# Tuning a nanobody against a bacterial DUF4160 protein

The starting design is a nanobody with no dependable predicted position on its target, a bacterial DUF4160 domain-containing protein. All structures and binding effects described here come from computer prediction, not from experiments.

Target: MPTILKKGGYRFLFYSNEGFEPCHIHVIGQGGEAKFWIPSCQLVWSYNLNANQLKQILGIIKGNKQFFKEKWDEYFHRRTN

Starting design: QVQLQESGGGLVQPGGSLRLSCAASGSSSGNYEIGWYRQAPGKQREPVAISYTEYTNTYAEPVKGRFTISRDNAQNKVYLQMNSLKPEDTAVYYCWLRRFFGGPGSWGQGTQVTVSS

Modelled complex:
């Protein structure tokens, strides 16, 4: 639930109950949502986002993937073991 | 307002198999993540298997190769096929569903799985 980054009209966040899942990031904005694996930046799913919006989101994620990984490890620290 | 109902639990010998079902109702949308968590006595609830899409799933390391999650989107059901069961798999198994657009998701009531000789 904490917002990890705001950029490009999007919020990038984790949900609190995502346990042992592989590292990922949720993106919310422009009336849509998407989920991407980190660090691969592979799209898991999207809802109500067009191709141009997803391209913009992917660019932001690629530029910030190490930051997201570090925040994931900090937030879920039992996954770094 | 999704309601989840688990079934298929029971007592089984080591090496045996069970198939758990989870029926989701109260919504017509198929845009959700759904999966199975388990909780053994005195332990925290832990993820077992999660279906993100009909093609993308993850498994907890102790169950890889033994458990298979599958979806039936036409019936709004998810299944967990559990093979080669071990005493360590003994737990209450909970169905969990999260719709797109976030939120904490919904939990089922749980079904007991007991693996004992």
């Amino acid at each position: 639930m904490p917002t990890i980054l705001k950029k490009g009209g999007y919020r990038f966040l984790f949900y609190s109950n995502e346990g042992f899942e592989p590292c990922h990031i949720h993106v919310i904005g422009q009336g849509g949502e998407a989920k991407f694996w980190i660090p691969s930046c592979q799209l898991v799913w999207s809802y109500n986002l067009n191709a141009n919006q997803l391209k913009q989101i992917l660019g932001i994620i690629k530029g910030n993937k190490q930051f997201f990984k570090e925040k994931w490890d900090e937030y879920f620290h039992r996954r770094t073991n | 307002q999704v309601q989840l109902q688990e079934s298929g639990g029971g007592l089984v010998q080591p090496g045996g198999s069970l198939r758990l079902s989870c029926a989701a109702s109260g919504s017509s949308s198929g845009n959700y993540e759904i999966g199975w968590y388990r909780q053994a006595p005195g332990k925290q609830r832990e993820p077992v298997a999660i279906s993100y899409t009909e093609y993308t799933n993850t498994y907890a390391e102790p169950v890889k190769g033994r458990f298979t999650i599958s979806r039936d989107n036409a019936q709004n059901k998810v299944y967990l096929q559990m093979n080669s069961l071990k005493p360590e798999d003994t737990a209450v198994y909970y169905c969990w569903l999260r719709r797109f657009f976030g939120g904490p998701g919904s939990w089922g009531q749980g079904t007991q799985v007991t693996v004992s000789s």

Residues are numbered sequentially along each chain, without an antibody numbering scheme. Each step mutates the working design, the best so far, and is compared with it.

## N31W and R98Y

Q: Does the N31W and R98Y variant bind more tightly or more loosely?

A: Neither; it is predicted to bind about as well. Trp31 in CDR1 rests against target Trp45, while Tyr98 in CDR3 meets target His26 and hydrogen-bonds to target Glu33. These contacts bring no clear gain, and neither mutation is kept.

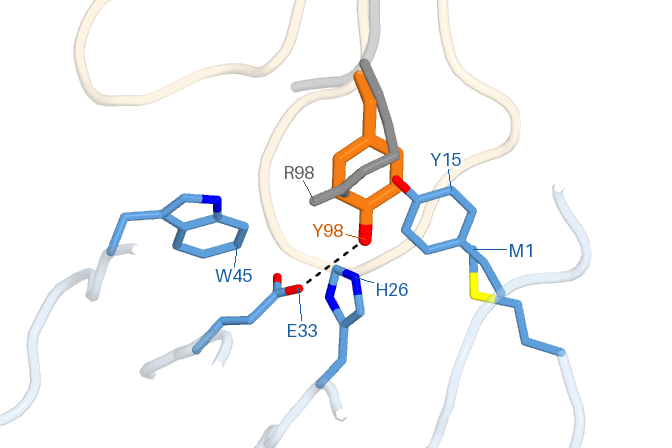
R98Y near target Tyr15, His26 and Glu33, with the old side chain gray, the new one orange and target residues blue. These views use one predicted model apiece and draw its polar contacts as dashes; some don't hold up in repeat predictions, and the text doesn't count them.

## Y59S and F100N

Q: Do Y59S and F100N sacrifice binding strength?

A: Yes, predicted strength falls. Small polar side chains replace aromatic rings in CDR2 and CDR3. The binder remains unsettled, so no contacts explain the loss.

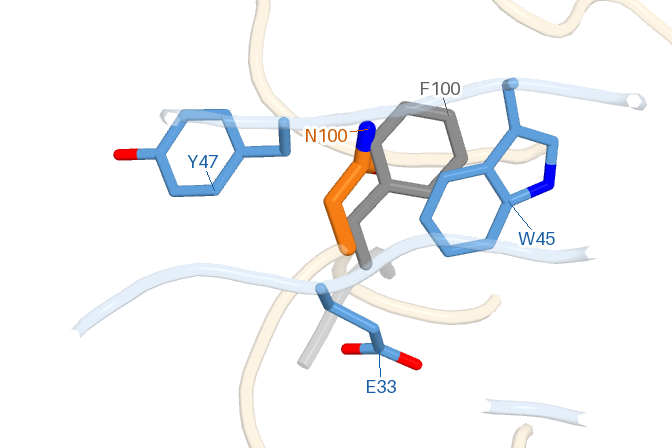
F100N near target Glu33, Trp45 and Tyr47.

## T56S and G102A

Q: Would T56S with G102A be a setback?

A: No, in the model it is more like standing still. Neither Ser56 in CDR2 nor Ala102 in CDR3 keeps a consistent hold on the target. The starting design stays.

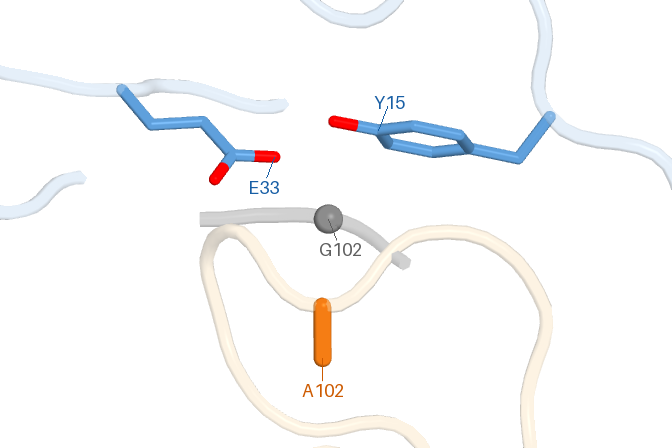
G102A near target Tyr15 and Glu33.

## Y52K

Q: Can I order Y52K without worrying about losing binding?

A: No, binding is expected to drop. A flexible, positive side chain replaces a ring in CDR2, but without a reliable pose the cause is unclear.

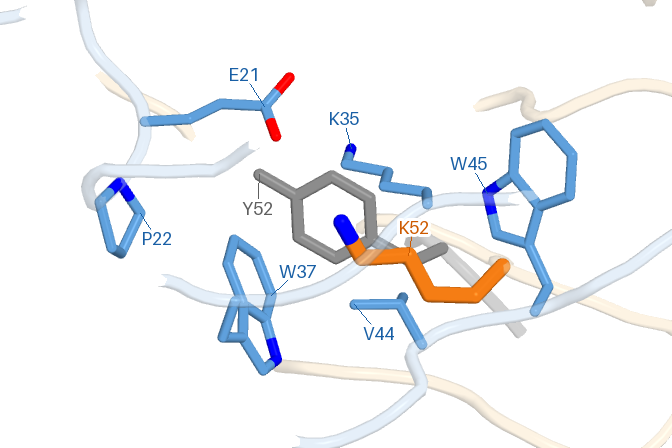
Y52K near target Glu21, Lys35, Trp37 and Val44.

## Y52K and F101Y

Q: Does the Y52K and F101Y variant retain less affinity?

A: Yes, it is predicted to retain less. Adding a hydroxyl to the ring at CDR3 position 101 does not rescue Lys52, and the binder's placement stays uncertain.

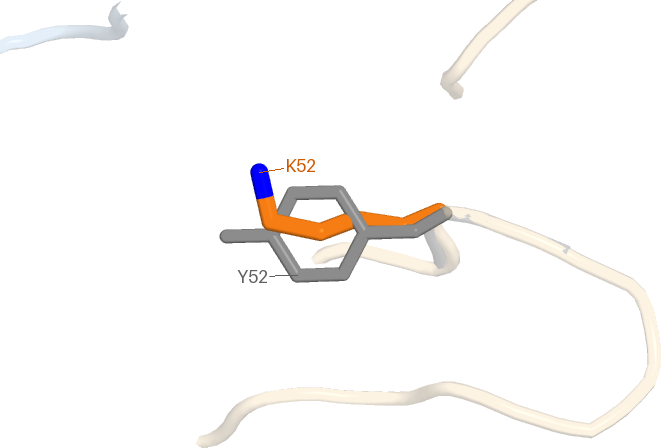
Y52K, with the old binder laid onto the new pose and no target residue close enough to draw.

## R98E

Q: Does R98E tighten or loosen binding?

A: It loosens it, according to the model. This CDR3 position goes from positive to negative, with no trustworthy pose before or after to show why that matters.

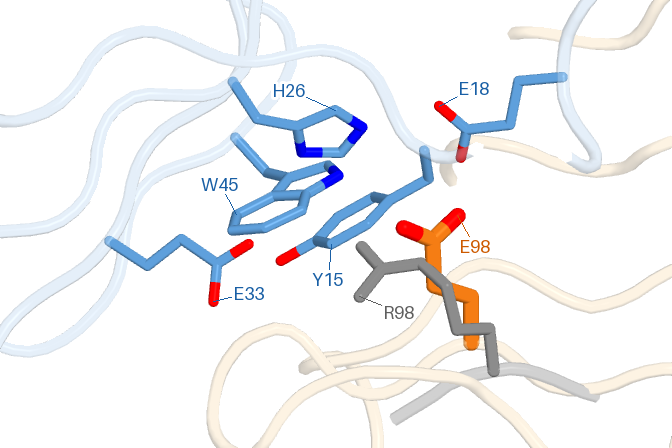
R98E near target Tyr15, Glu18 and Glu33.

## T58V

Q: Does T58V give up binding strength?

A: No, predicted strength improves. The binder now settles, with Val58 in CDR2 against target loop residues Phe20 and Pro22. Valine has threonine's shape with a methyl replacing the hydroxyl, which probably suits these nonpolar neighbours. T58V enters the working design.

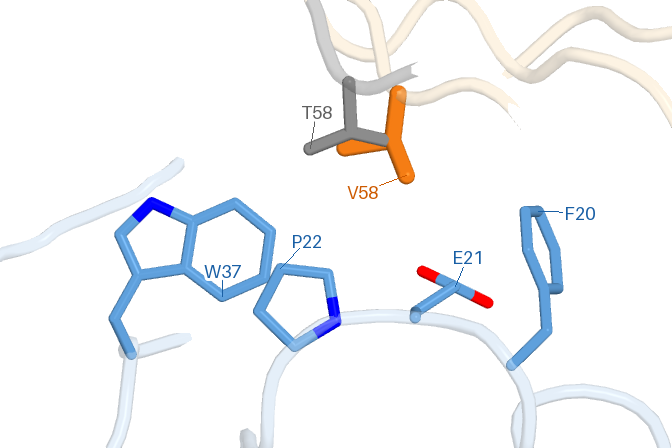
T58V near target Phe20, Glu21 and Pro22.

## F101G and G105S

Q: Would F101G with G105S be a step backward?

A: No, it is a large predicted step forward, and both are kept. In CDR3, Phe101 lay against target Ile28, Gly31, Gly32, Glu33 and Tyr47. Gly101 keeps only the backbone hydrogen bond to target Glu33. Position 105 makes no lasting contact either way.

Binder Gly102 gains a backbone hydrogen bond to target Glu33, and binder Asn31 reaches target Tyr47. Binder Arg98 switches its salt bridge from target Glu18 to Glu33 and escapes the like charge of target Lys35. Binder Tyr37 loses its hydrogen bond to the target's Asn17 backbone. Removing the ring may let the loop sit better, though neither mutation is tested alone.

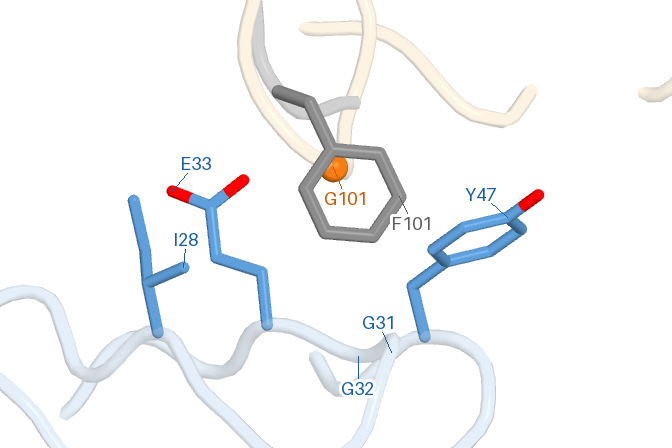
F101G near target Ile28, Glu33 and Tyr47.

## R98T

Q: Can I order R98T and count on keeping the binding?

A: No, computed binding drops. Arg98 leans on target Tyr15 and forms a salt bridge with target Glu33; threonine does neither, probably being too short and uncharged. The contacts made by binder Asn31 and Gly102 also go, although binder Val58 gains one with target Trp37.

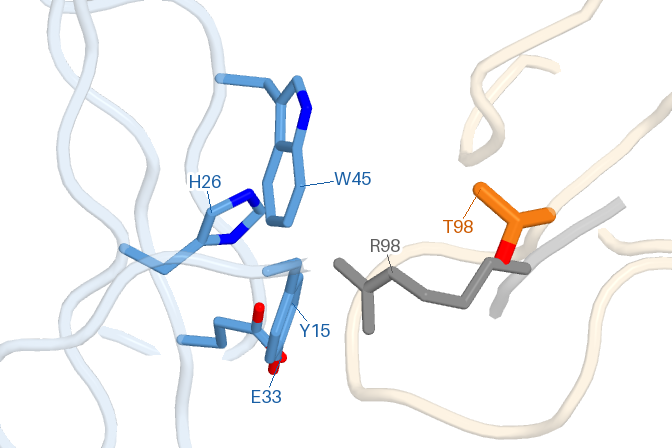
R98T near target Tyr15, His26 and Glu33.

## F100Y

Q: Does the F100Y variant retain less affinity?

A: No, predicted affinity is about the same. Either ring at this CDR3 position nestles against target Trp45 and Tyr47, and the hydroxyl finds no hydrogen-bond partner on the target. Phe100 stays.

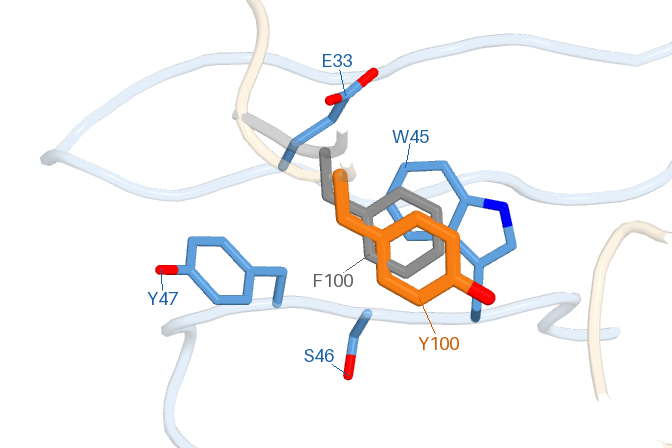
F100Y near target Trp45 and Tyr47.

## E33F

Q: Does the E33F variant bind more tightly or more loosely?

A: Far more loosely, by prediction. The binder's own Glu33, in CDR1, forms a salt bridge with target Lys35 and both touches and hydrogen-bonds to target Trp45. With phenylalanine, the binder loses its defined position. Those polar links apparently outweigh any repulsion from nearby target Glu21.

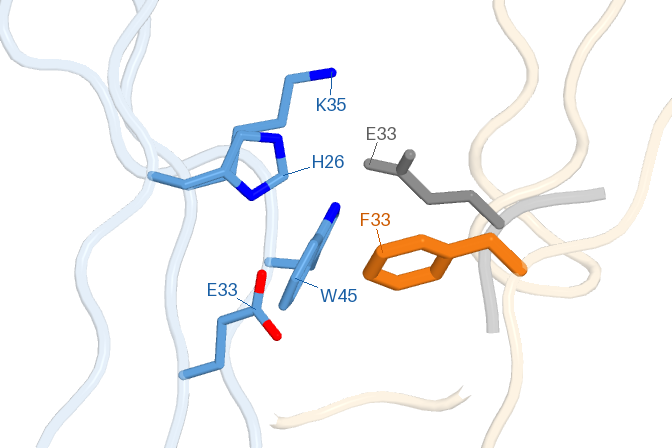
Binder mutation E33F near target His26, Lys35 and Trp45.

## F100W

Q: Does F100W sacrifice binding strength?

A: Yes, modelled strength declines. Trp100 keeps target Trp45 but loses Tyr47, as does binder Asn31. The double ring may be too bulky for a spot that accepts phenylalanine or tyrosine.

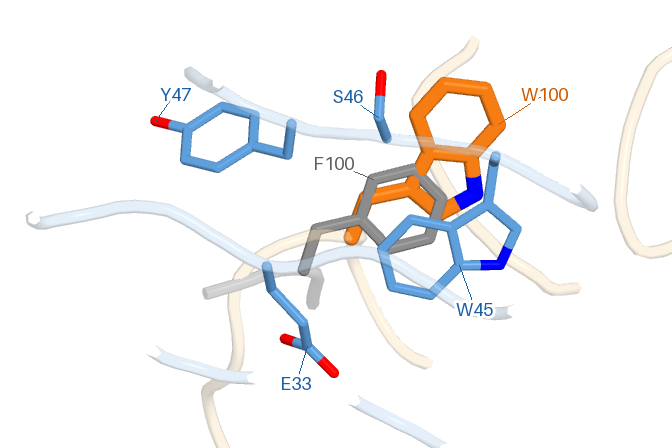
F100W near target Trp45 and Tyr47.

## Y52L

Q: Would Y52L set this binder back?

A: No, it is a large predicted advance, and Leu52 is kept. Tyr52 touches target Glu21, Lys35, Trp37 and Val44, hydrogen-bonding to Glu21. Leucine keeps only Trp37 and Val44, while binder Val58 shifts from target Pro22 to Glu21. A compact, nonpolar side chain seems to fit this hydrophobic patch better, even at the cost of a hydrogen bond.

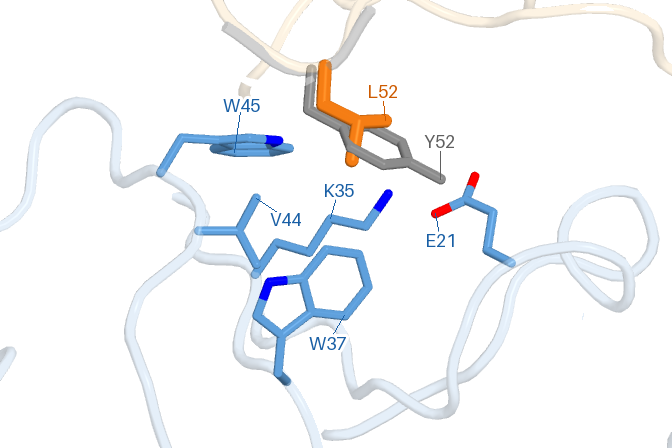
Y52L near target Glu21, Lys35, Trp37 and Val44.

## L52F

Q: Can I order L52F without risking weaker binding?

A: No, binding is expected to weaken. Phenylalanine keeps target Trp37 and Val44 and reaches target Glu21 again. It resembles tyrosine without the hydroxyl, so the ring itself may fit less well than leucine.

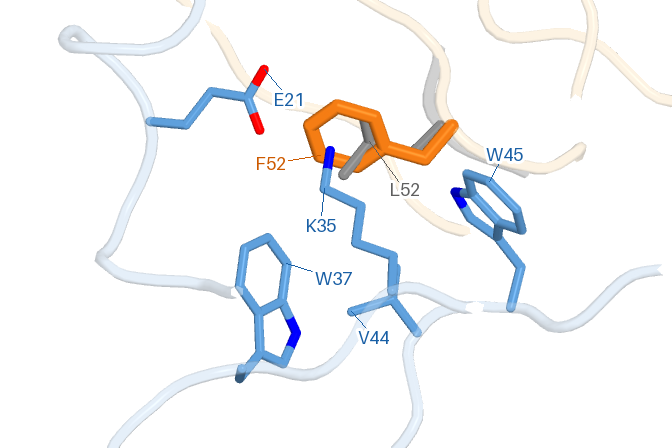
L52F near target Glu21, Trp37 and Val44.

## L52H and F100V

Q: Does the L52H and F100V variant retain less affinity?

A: Yes, far less in the prediction. Leu52 rests on target Trp37 and Val44, and Phe100 on target Trp45 and Tyr47; the variant has no dependable pose. A polar ring at 52, a shorter side chain at 100, or both could be responsible.

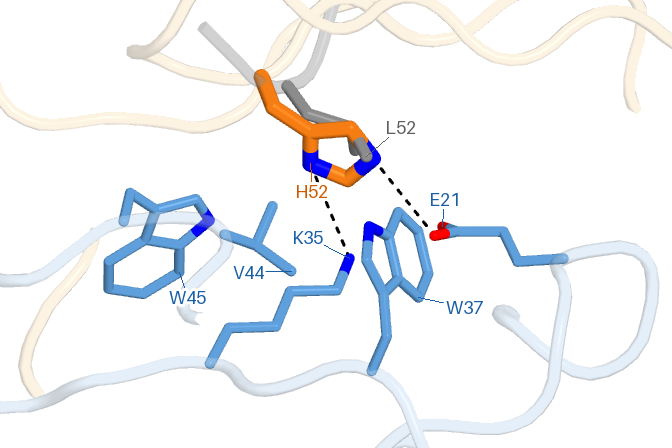
L52H near target Glu21, Trp37 and Val44.

## T56E

Q: Does T56E make binding tighter or looser?

A: Neither; computed binding is about level. Thr56 in CDR2 only grazes target Trp37, whereas glutamate lies against it and adds a hydrogen bond. The cost of partly burying a charge may offset that gain. Thr56 stays.

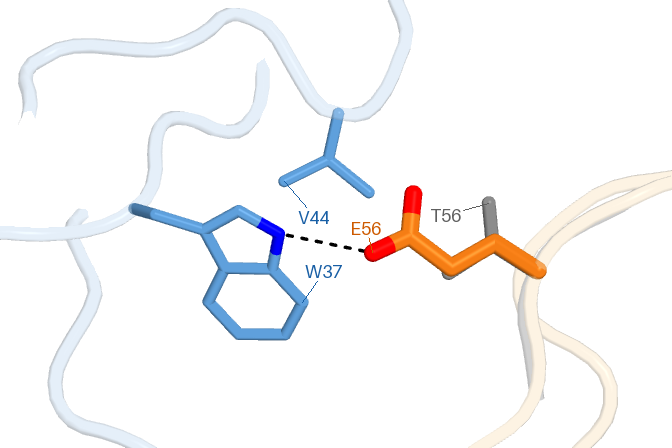
T56E near target Trp37 and Val44.

## What this target wants

The best design carries Y52L, T58V, F101G and G105S. It has a confidently modelled interface and is predicted to bind far better than the starting design.

Final design: QVQLQESGGGLVQPGGSLRLSCAASGSSSGNYEIGWYRQAPGKQREPVAISLTEYTNVYAEPVKGRFTISRDNAQNKVYLQMNSLKPEDTAVYYCWLRRFGGGPSSWGQGTQVTVSS

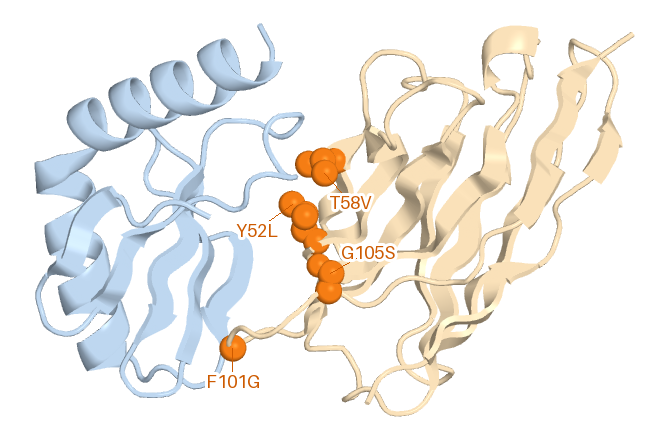
The final complex, with the target pale blue, the binder pale orange and side chains that differ from the start as orange spheres.

The predictions favor nonpolar side chains in CDR2: leucine at 52 against target Trp37 and Val44, and valine at 58 against target Phe20 and Glu21. At binder position 100 they favor phenylalanine or tyrosine, spanning target Trp45 and Tyr47.

They also favor complementary charges, with binder Glu33 facing target Lys35 and binder Arg98 facing target Glu33. That target glutamate also hydrogen-bonds to the backbone of binder Gly101 and Gly102, although the benefit of Gly101 is seen only together with Ser105.

Other contacts are present but never probed alone. Binder Pro47 and Ile50 meet target Phe20, binder Thr53 meets target Trp45, binder Asn31 meets target Tyr47, and binder Tyr37 again hydrogen-bonds to target Asn17.

In the binder, the predictions argue against lysine or an aromatic ring at 52, tryptophan at 100, threonine or glutamate at 98, and especially phenylalanine at 33. Fit appears to matter more than extra contact.